The target was the bacterial very short patch repair protein.

Target sequence: MLRSQAQISYNMSRIRSKGSIIERIFEAELRRQRVVYRKHCAIFGKPDFVNSKNKTAIFCDSSFWHGYKYGKTSRHRFKTNKRFWNEKIKANIERDKLVNKTLRKQGWKVFRFWDFQIKKDVGKCVAKVVKSLKVK

Starting minibinder sequence: SEEDELDKFGLFTRREWRQMLKGAAKDAEADVKGKLTPEQAILYADFLIDAAKSGREDLIKEYFSPEVIDKILDLYDEVTQ

This is the structural model for those sequences.
């Protein structure tokens, strides 16, 4: 039997709901703590949030894509295309290092928070940003 | 071409996303047939979430069956509450 359009649509809505939760949680907390920000600014590395006045860039990193404990938890590796995956995750780790270095050299403060850290206590995450904005 | 188009995060081309999703779907189907573990559910759900955020919902629909997605997301929801 062909998959029903209703079942497929439901699947996608479940995925979309989860996919925007981390950004929404972080954004809501930025607003609650009265942080001024812009989303998805076209600067090197494409930070999730930017405070231009204080040259502060914020990345909300997926632990999967950005190599959290890469090589230490083989349970998170796919069984097919392993070479491709390993090369792409390694490239992402090195790109993150380059992005951090480049932005910091340009005078940016760079914050990176893992998705699980944001889920656990976004208030603590944003508080670190706020504290940094008060120290010039 | 469209297949060389980078995602909105500038990480992977559409061709690379297709390759990743095709392989991940094959692995996910096998794991669901066996005994899907919490670690696997987290892995697959995080991957699907990132693919959707990267604008690749059409590729998810192309390679993942609704039944496999349901089982992944059900276990994911159970273990991440």
């Amino acid at each position: 039997m062909l998959r029903s359009q209703a079942q497929i649509s439901y699947n996608m809505s479940r995925i979309r709901s989860k996919g925007s939760i981390i950004e929404r949680i972080f954004e809501a907390e930025l607003r609650r703590q009265r942080v001024v920000y812009r989303k998805h600014c076209a600067i090197f590395g494409k930070p999730d949030f930017v405070n231009s006045k204080n040259k502060t860039a914020i990345f909300c990193d997926s632990s999967f894509w950005h190599g959290y404990k890469y090589g230490k938890t083989s349970r998170h590796r796919f069984k097919t295309n392993k070479r491709f995956w390993n090369e792409k995750i390694k490239a992402n780790i090195e790109r993150d290092k380059l992005v951090n270095k480049t932005l910091r050299k340009q005078g940016w403060k760079v914050f990176r928070f893992w998705d699980f850290q944001i889920k656990k206590d976004v208030g603590k995450c944003v508080a670190k940003v706020v504290k940094s904005l008060k120290v010039k | 071409s469209e297949e060389d188009e980078l995602d909105k995060f500038g990480l992977f081309t559409r061709r690379e996303w297709r390759q990743m999703l095709k392989g991940a779907a094959k692995d996910a189907e096998a794991d669901v047939k066996g005994k899907l573990t919490p670690e696997q559910a987290i892995l697959y759900a995080d991957f699907l979430i990132d693919a959707a955020k990267s604008g690749r919902e059409d590729l998810i629909k192309e390679y993942f069956s609704p039944e496999v997605i349901d089982k992944i997301l059900d276990l994911y929801d159970e273990v991440t509450q």

Nothing was measured at the bench; every structure and outcome here is a computed prediction.

The first design combined E16K, E57D and I69Y. Binder Glu16 and Glu57 had formed salt bridges with target Lys88 and Arg16, while Ile69 lay against target Asn11. These substitutions gave a predicted decline in binding and were dropped. Tyr69 reached further along the target helix, but Lys16 lost the Lys88 bridge, and the shorter Asp57 kept its bridge while losing contact with target Met12. Those losses may have outweighed the gain.

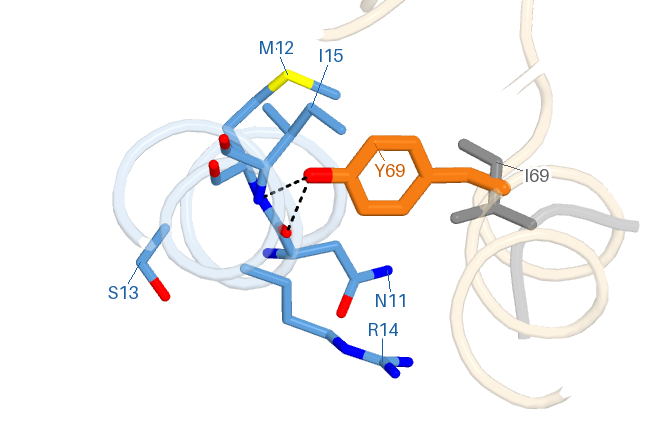
I69Y beside target Asn11, Met12, Arg14 and Ile15, with the old side chain gray, the new one orange and target residues blue. In every panel, a dashed line is a polar contact in that particular model; only those that persist from model to model count as bonds in the text.

Next came L43R, D50M and D70S. On the target, binder Leu43 had touched Phe64, His76 and Phe78, Asp50 had hydrogen-bonded to Ser62 and Trp65, and Asp70 had engaged Gln7, Asn11 and Arg14. The new binder was expected to bind more tightly and became the best design so far. Arg43 hydrogen-bonded to the target's Arg77 backbone, Met50 rested on Trp65, and Ser70 kept the bonds to Gln7 and Asn11. Methionine may suit the aromatic Trp65 better than a charge does, though no substitution was tested alone.

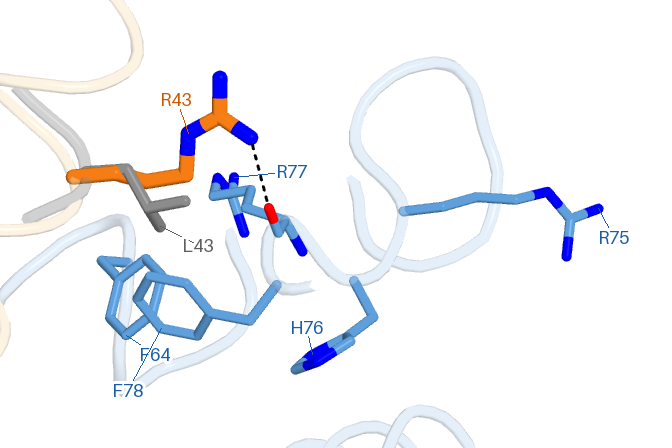
L43R with target Phe64, His76, Arg77 and Phe78.

Y44S and I49H altered the binder's second helix, where Tyr44 had met target Phe78 and Ile49 target Lys18. The modelled complex was much less stable, and both were discarded. His49 hydrogen-bonded to the target's Gly19 backbone, but Ser44 hardly reached Phe78. Losing the aromatic ring plausibly left a gap.

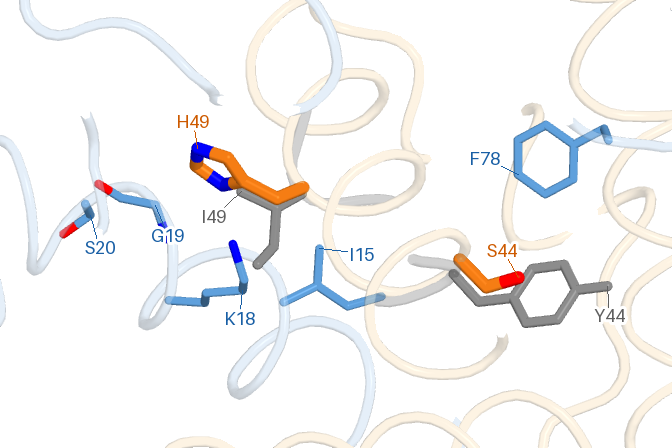
I49H and Y44S with target Lys18, Gly19 and Phe78.

P38A and I49A followed. Binder Pro38 had made no lasting target contact, and Ile49 had leaned on target Lys18. This binder was predicted to stick about as well as the best design so far, which was retained. Ala38 stayed clear and Ala49 only grazed the target, suggesting that Ile49's contact mattered little.

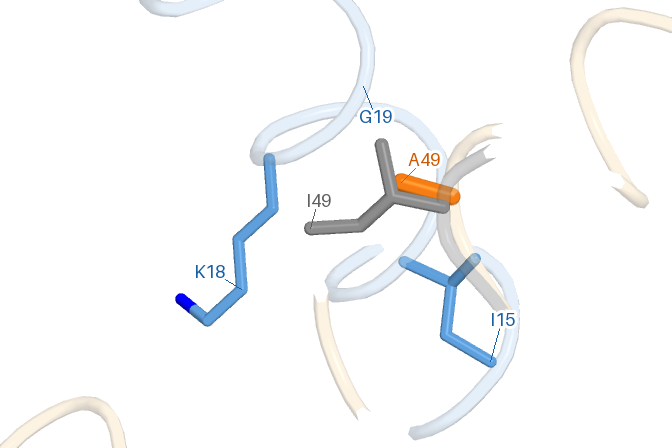
I49A near target Ile15, Lys18 and Gly19.

F12M and I69S replaced binder Phe12, a loop residue against target Trp65 and Lys88, and Ile69, beside target Asn11. They brought no real shift in predicted binding and were not kept. Both new residues held the same partners, so flexible, nonpolar methionine could apparently stand in for the ring.

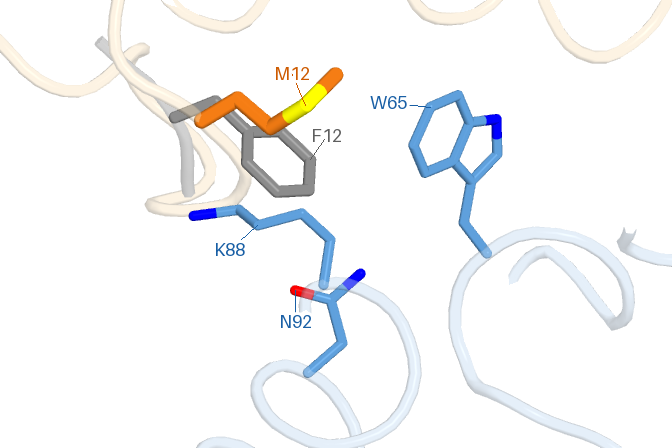
F12M with target Trp65, Lys88 and Asn92.

The next design paired I69S with F12K, changing the same binder residues, Ile69 by target Asn11 and Phe12 by target Trp65 and Lys88. It was expected to bind far less tightly and was dropped. The model could not place it reliably on the target. Only lysine in place of methionine distinguished it from the previous design, pointing to the positive charge, perhaps repelled by Lys88.

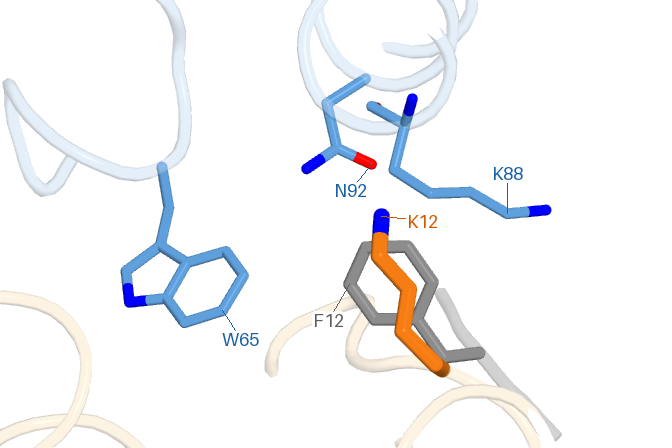
F12K, laid onto the earlier design's pose, with target Trp65, Lys88 and Asn92.

G10F, F12Y and F47Y were then combined. On the target, binder Gly10 had skimmed Arg95, Phe12 had touched Trp65 and Lys88, and Phe47 had sat among Trp65, Phe78 and Trp85. The predicted complex was less stable, so none was kept. Phe10 reached target Lys46 and Tyr12 hydrogen-bonded to target Asn92, but Tyr47 lost Phe78. A hydroxyl may fit that aromatic cluster poorly, or the loop may have needed glycine's flexibility.

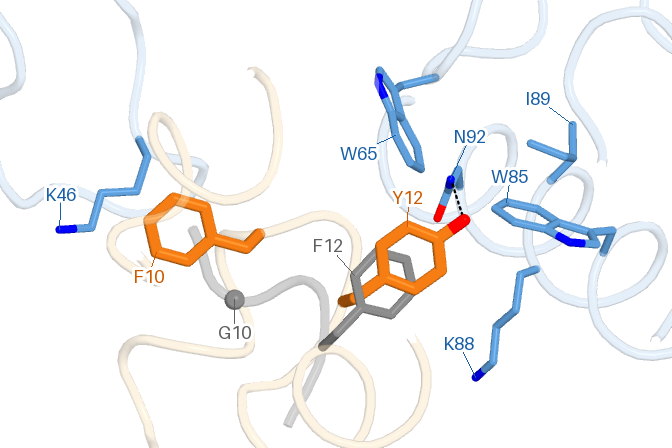
F12Y and G10F with target Lys46, Trp65, Lys88 and Asn92.

D27A, E67N and D77G removed acidic side chains from the binder. Asp27 had hydrogen-bonded to target Lys79 and Thr80, Glu67 had brushed target Gln7, and Asp77 had formed salt bridges with target Arg14 and Lys18. This binder was predicted to stick far worse than the best design so far and was set aside. Ala27 touched only target Phe78, Asn67 remained marginal, and Gly77 lost contact. The missing polar bonds probably hurt, and glycine may also have loosened the helix.

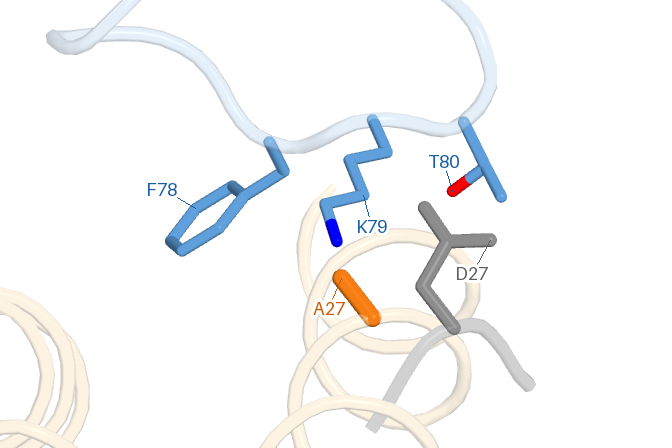
D27A beside target Phe78, Lys79 and Thr80.

F9M and L73I came next. Binder Phe9 had bonded through its backbone to target Arg95, and Leu73 had nestled against target Arg14, Ile15 and Lys18. The result was a decline in computed binding, and the pair was dropped. Met9 kept the backbone bond, whereas Ile73 lost Lys18 and a backbone hydrogen bond to Arg14. Isoleucine's branching close to the backbone may have fitted this helical site less well.

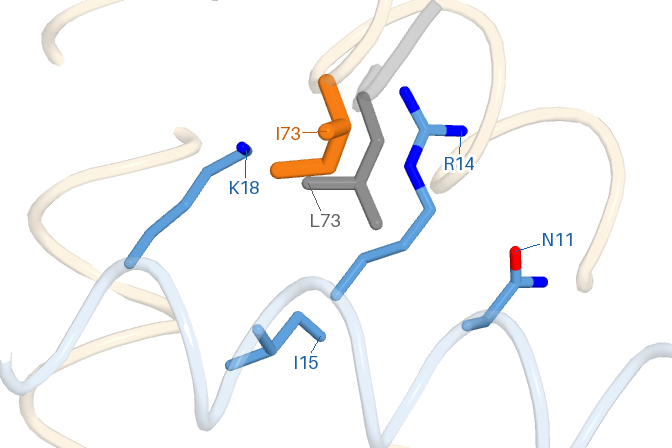
L73I with target Arg14, Ile15 and Lys18.

L11S and G23I changed binder Leu11, which lay against target Arg95, and Gly23, a first-helix residue scarcely reaching target Thr80 and Asn81. The binder was expected to bind more tightly, and both were carried forward. Ser11 made little contact, but Ile23 settled against target Asn81, Phe84 and Trp85. Filling the space beside those rings was the likelier benefit, although it was not isolated.

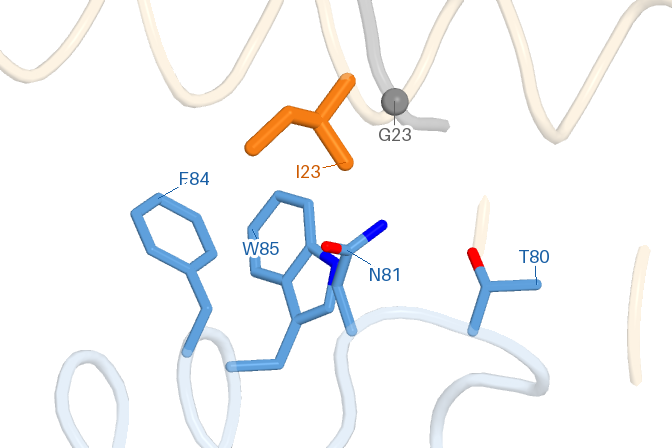
G23I with target Asn81, Phe84 and Trp85.

F12I, A52Y and K53L were made on that binder. Its Phe12 now touched target Lys88, Ala91 and Asn92, Ala52 grazed target Ile15, and Lys53 paired with target Glu23. The modelled complex was far less stable, and all were discarded. Ile12 shifted to target Trp65, Tyr52 met target Ile15 and Arg16, and Leu53 touched target Gly19. The added nonpolar contacts seemingly could not replace the ring and the salt bridge.

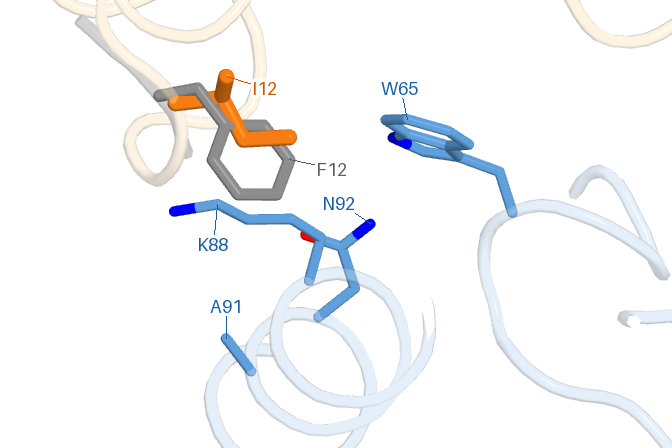
F12I with target Trp65, Lys88, Ala91 and Asn92.

D46F and E57L replaced binder Asp46, next to target Phe64, and Glu57, which touched target Met12 and formed a salt bridge with target Arg16. This binder was predicted to stick worse than the best design so far and was not kept. Phe46 found no new partner, and Leu57 retained only Met12, so the lost bridge was a plausible cause.

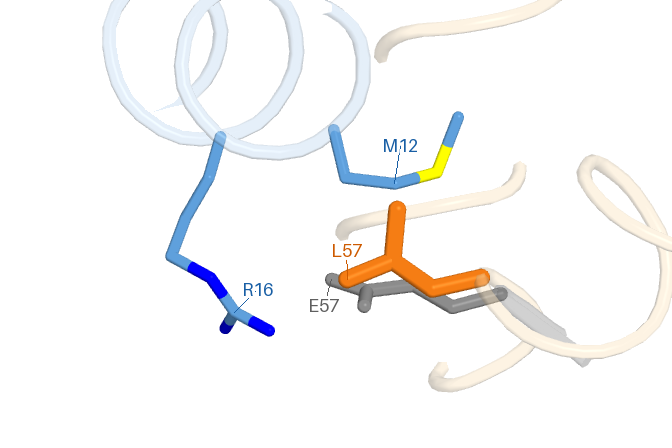
E57L with target Met12 and Arg16.

K8Y and M20R followed. Binder Lys8 had only brushed target Lys46, while Met20 was tucked among target Trp65, Phe84, Trp85 and Lys88. A steep decline in binding was predicted, and both were dropped. Tyr8 remained peripheral, and Arg20 kept only Phe84. A positive charge probably sat badly in this largely aromatic pocket beside Lys88.

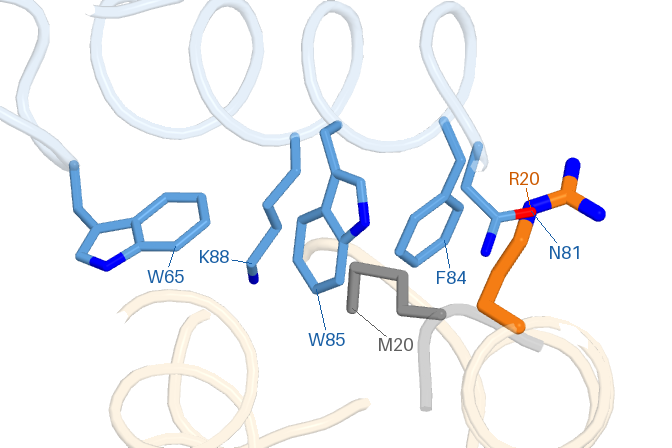
M20R with target Trp65, Phe84, Trp85 and Lys88.

S11W and M20F enlarged binder Ser11, loosely near target Asn92 and Arg95, and Met20, in the pocket by target Trp65 and Trp85. The binder was expected to bind less tightly, so neither was kept. Trp11 reached target His66 and Arg95, and Phe20 retained all of methionine's partners. The contacts did not explain the decline.

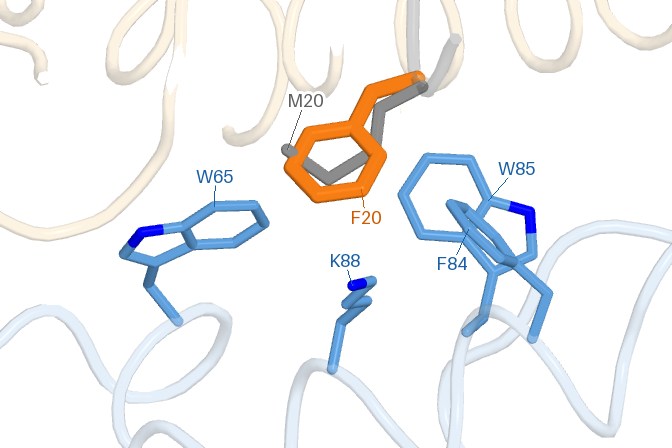
M20F with target Trp65, Phe84, Trp85 and Lys88.

F12L and E57M revisited binder Phe12, against target Lys88, Ala91 and Asn92, and Glu57, paired with target Arg16. The predicted complex was less stable, and the pair was set aside. Leu12 moved to target Trp65, as isoleucine had, while Met57 touched target Met12 and Arg16 but could form no salt bridge. Either loss could have been responsible.

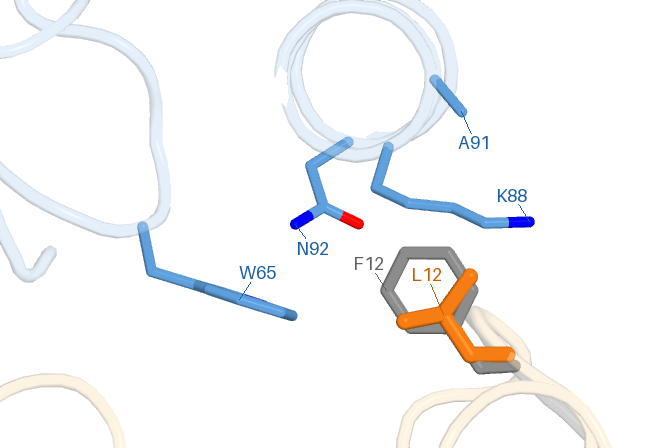
F12L with target Trp65, Lys88, Ala91 and Asn92.

D27E and S54Y changed binder Asp27, hydrogen-bonded to target Thr80, and Ser54, which had no consistent target contact. This binder was predicted to stick far better than the best design so far and took its place. Glu27 hydrogen-bonded to target Thr80, Asn81 and Trp85. Tyr54 lay against target Lys46 and bonded to the backbone of neighboring Gly45, a loop that binder Phe9 now also engaged. Longer reach at both positions probably helped, though their shares could not be separated.

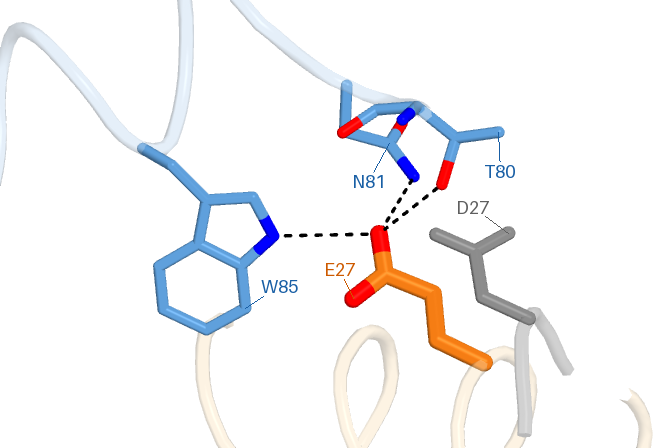
D27E with target Thr80, Asn81 and Trp85.

F9V, F12V and E16D shortened binder side chains. On the target, Phe9 had touched Ala42, Ile43 and Lys46 and bonded backbone to backbone with Gly45, Phe12 had covered Lys88, Ala91 and Asn92, and Glu16 had skimmed Lys88. Predicted binding fell sharply, and all were dropped. Asp16 gained a salt bridge with Lys88, but Val9 moved to target Leu98, Val12 made little contact, and binder Tyr54 lost its bond to Gly45. The valines were probably too small to hold the loop in place.

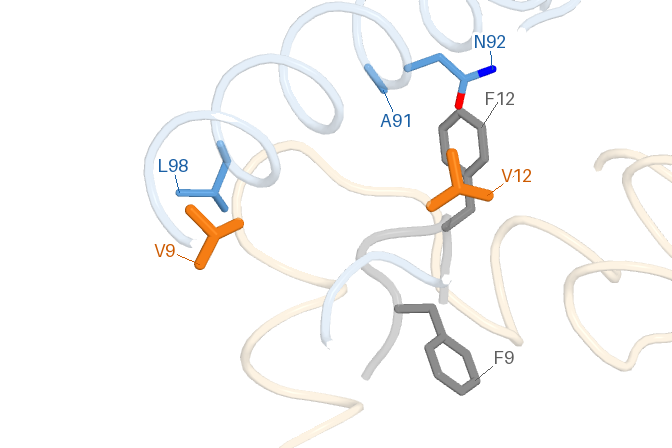
F9V and F12V, with the old binder laid onto the new pose, near target Ala91, Asn92 and Leu98.

The best design overall carried L11S, G23I, D27E, L43R, D50M, S54Y and D70S. It was predicted to bind far better than the starting binder, with a confidently modelled interface.

Final sequence: SEEDELDKFGSFTRREWRQMLKIAAKEAEADVKGKLTPEQAIRYADFLIMAAKYGREDLIKEYFSPEVISKILDLYDEVTQ

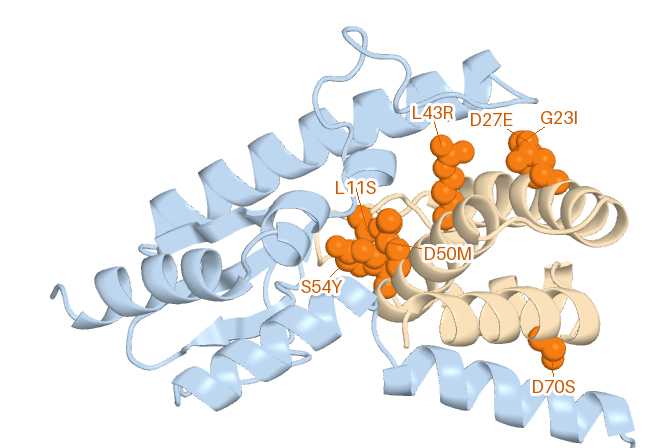
The whole final complex, with the target pale blue, the binder pale orange and side chains that differ from the start as orange spheres.

Allowing for substitutions having been tested in groups, the predictions favored nonpolar side chains around target Trp65, Phe84 and Trp85, supplied by binder Met20, Ile23, Phe47 and Met50, with Glu27 hydrogen-bonding at the edge. They favored aromatic residues at binder positions 9 and 54 against the target loop around Gly45, and phenylalanine at 12, where methionine was tolerated in an earlier design. Along the target's first helix, they favored binder Leu73 against Ile15, with Glu57 and Asp77 pairing with target Arg16, Arg14 and Lys18. They argued against positive charge near target Lys88, especially at binder position 12, against branched aliphatic residues at that position, and against removing the acids at 27, 57 and 77. Extra bulk alone did not reliably improve predicted binding.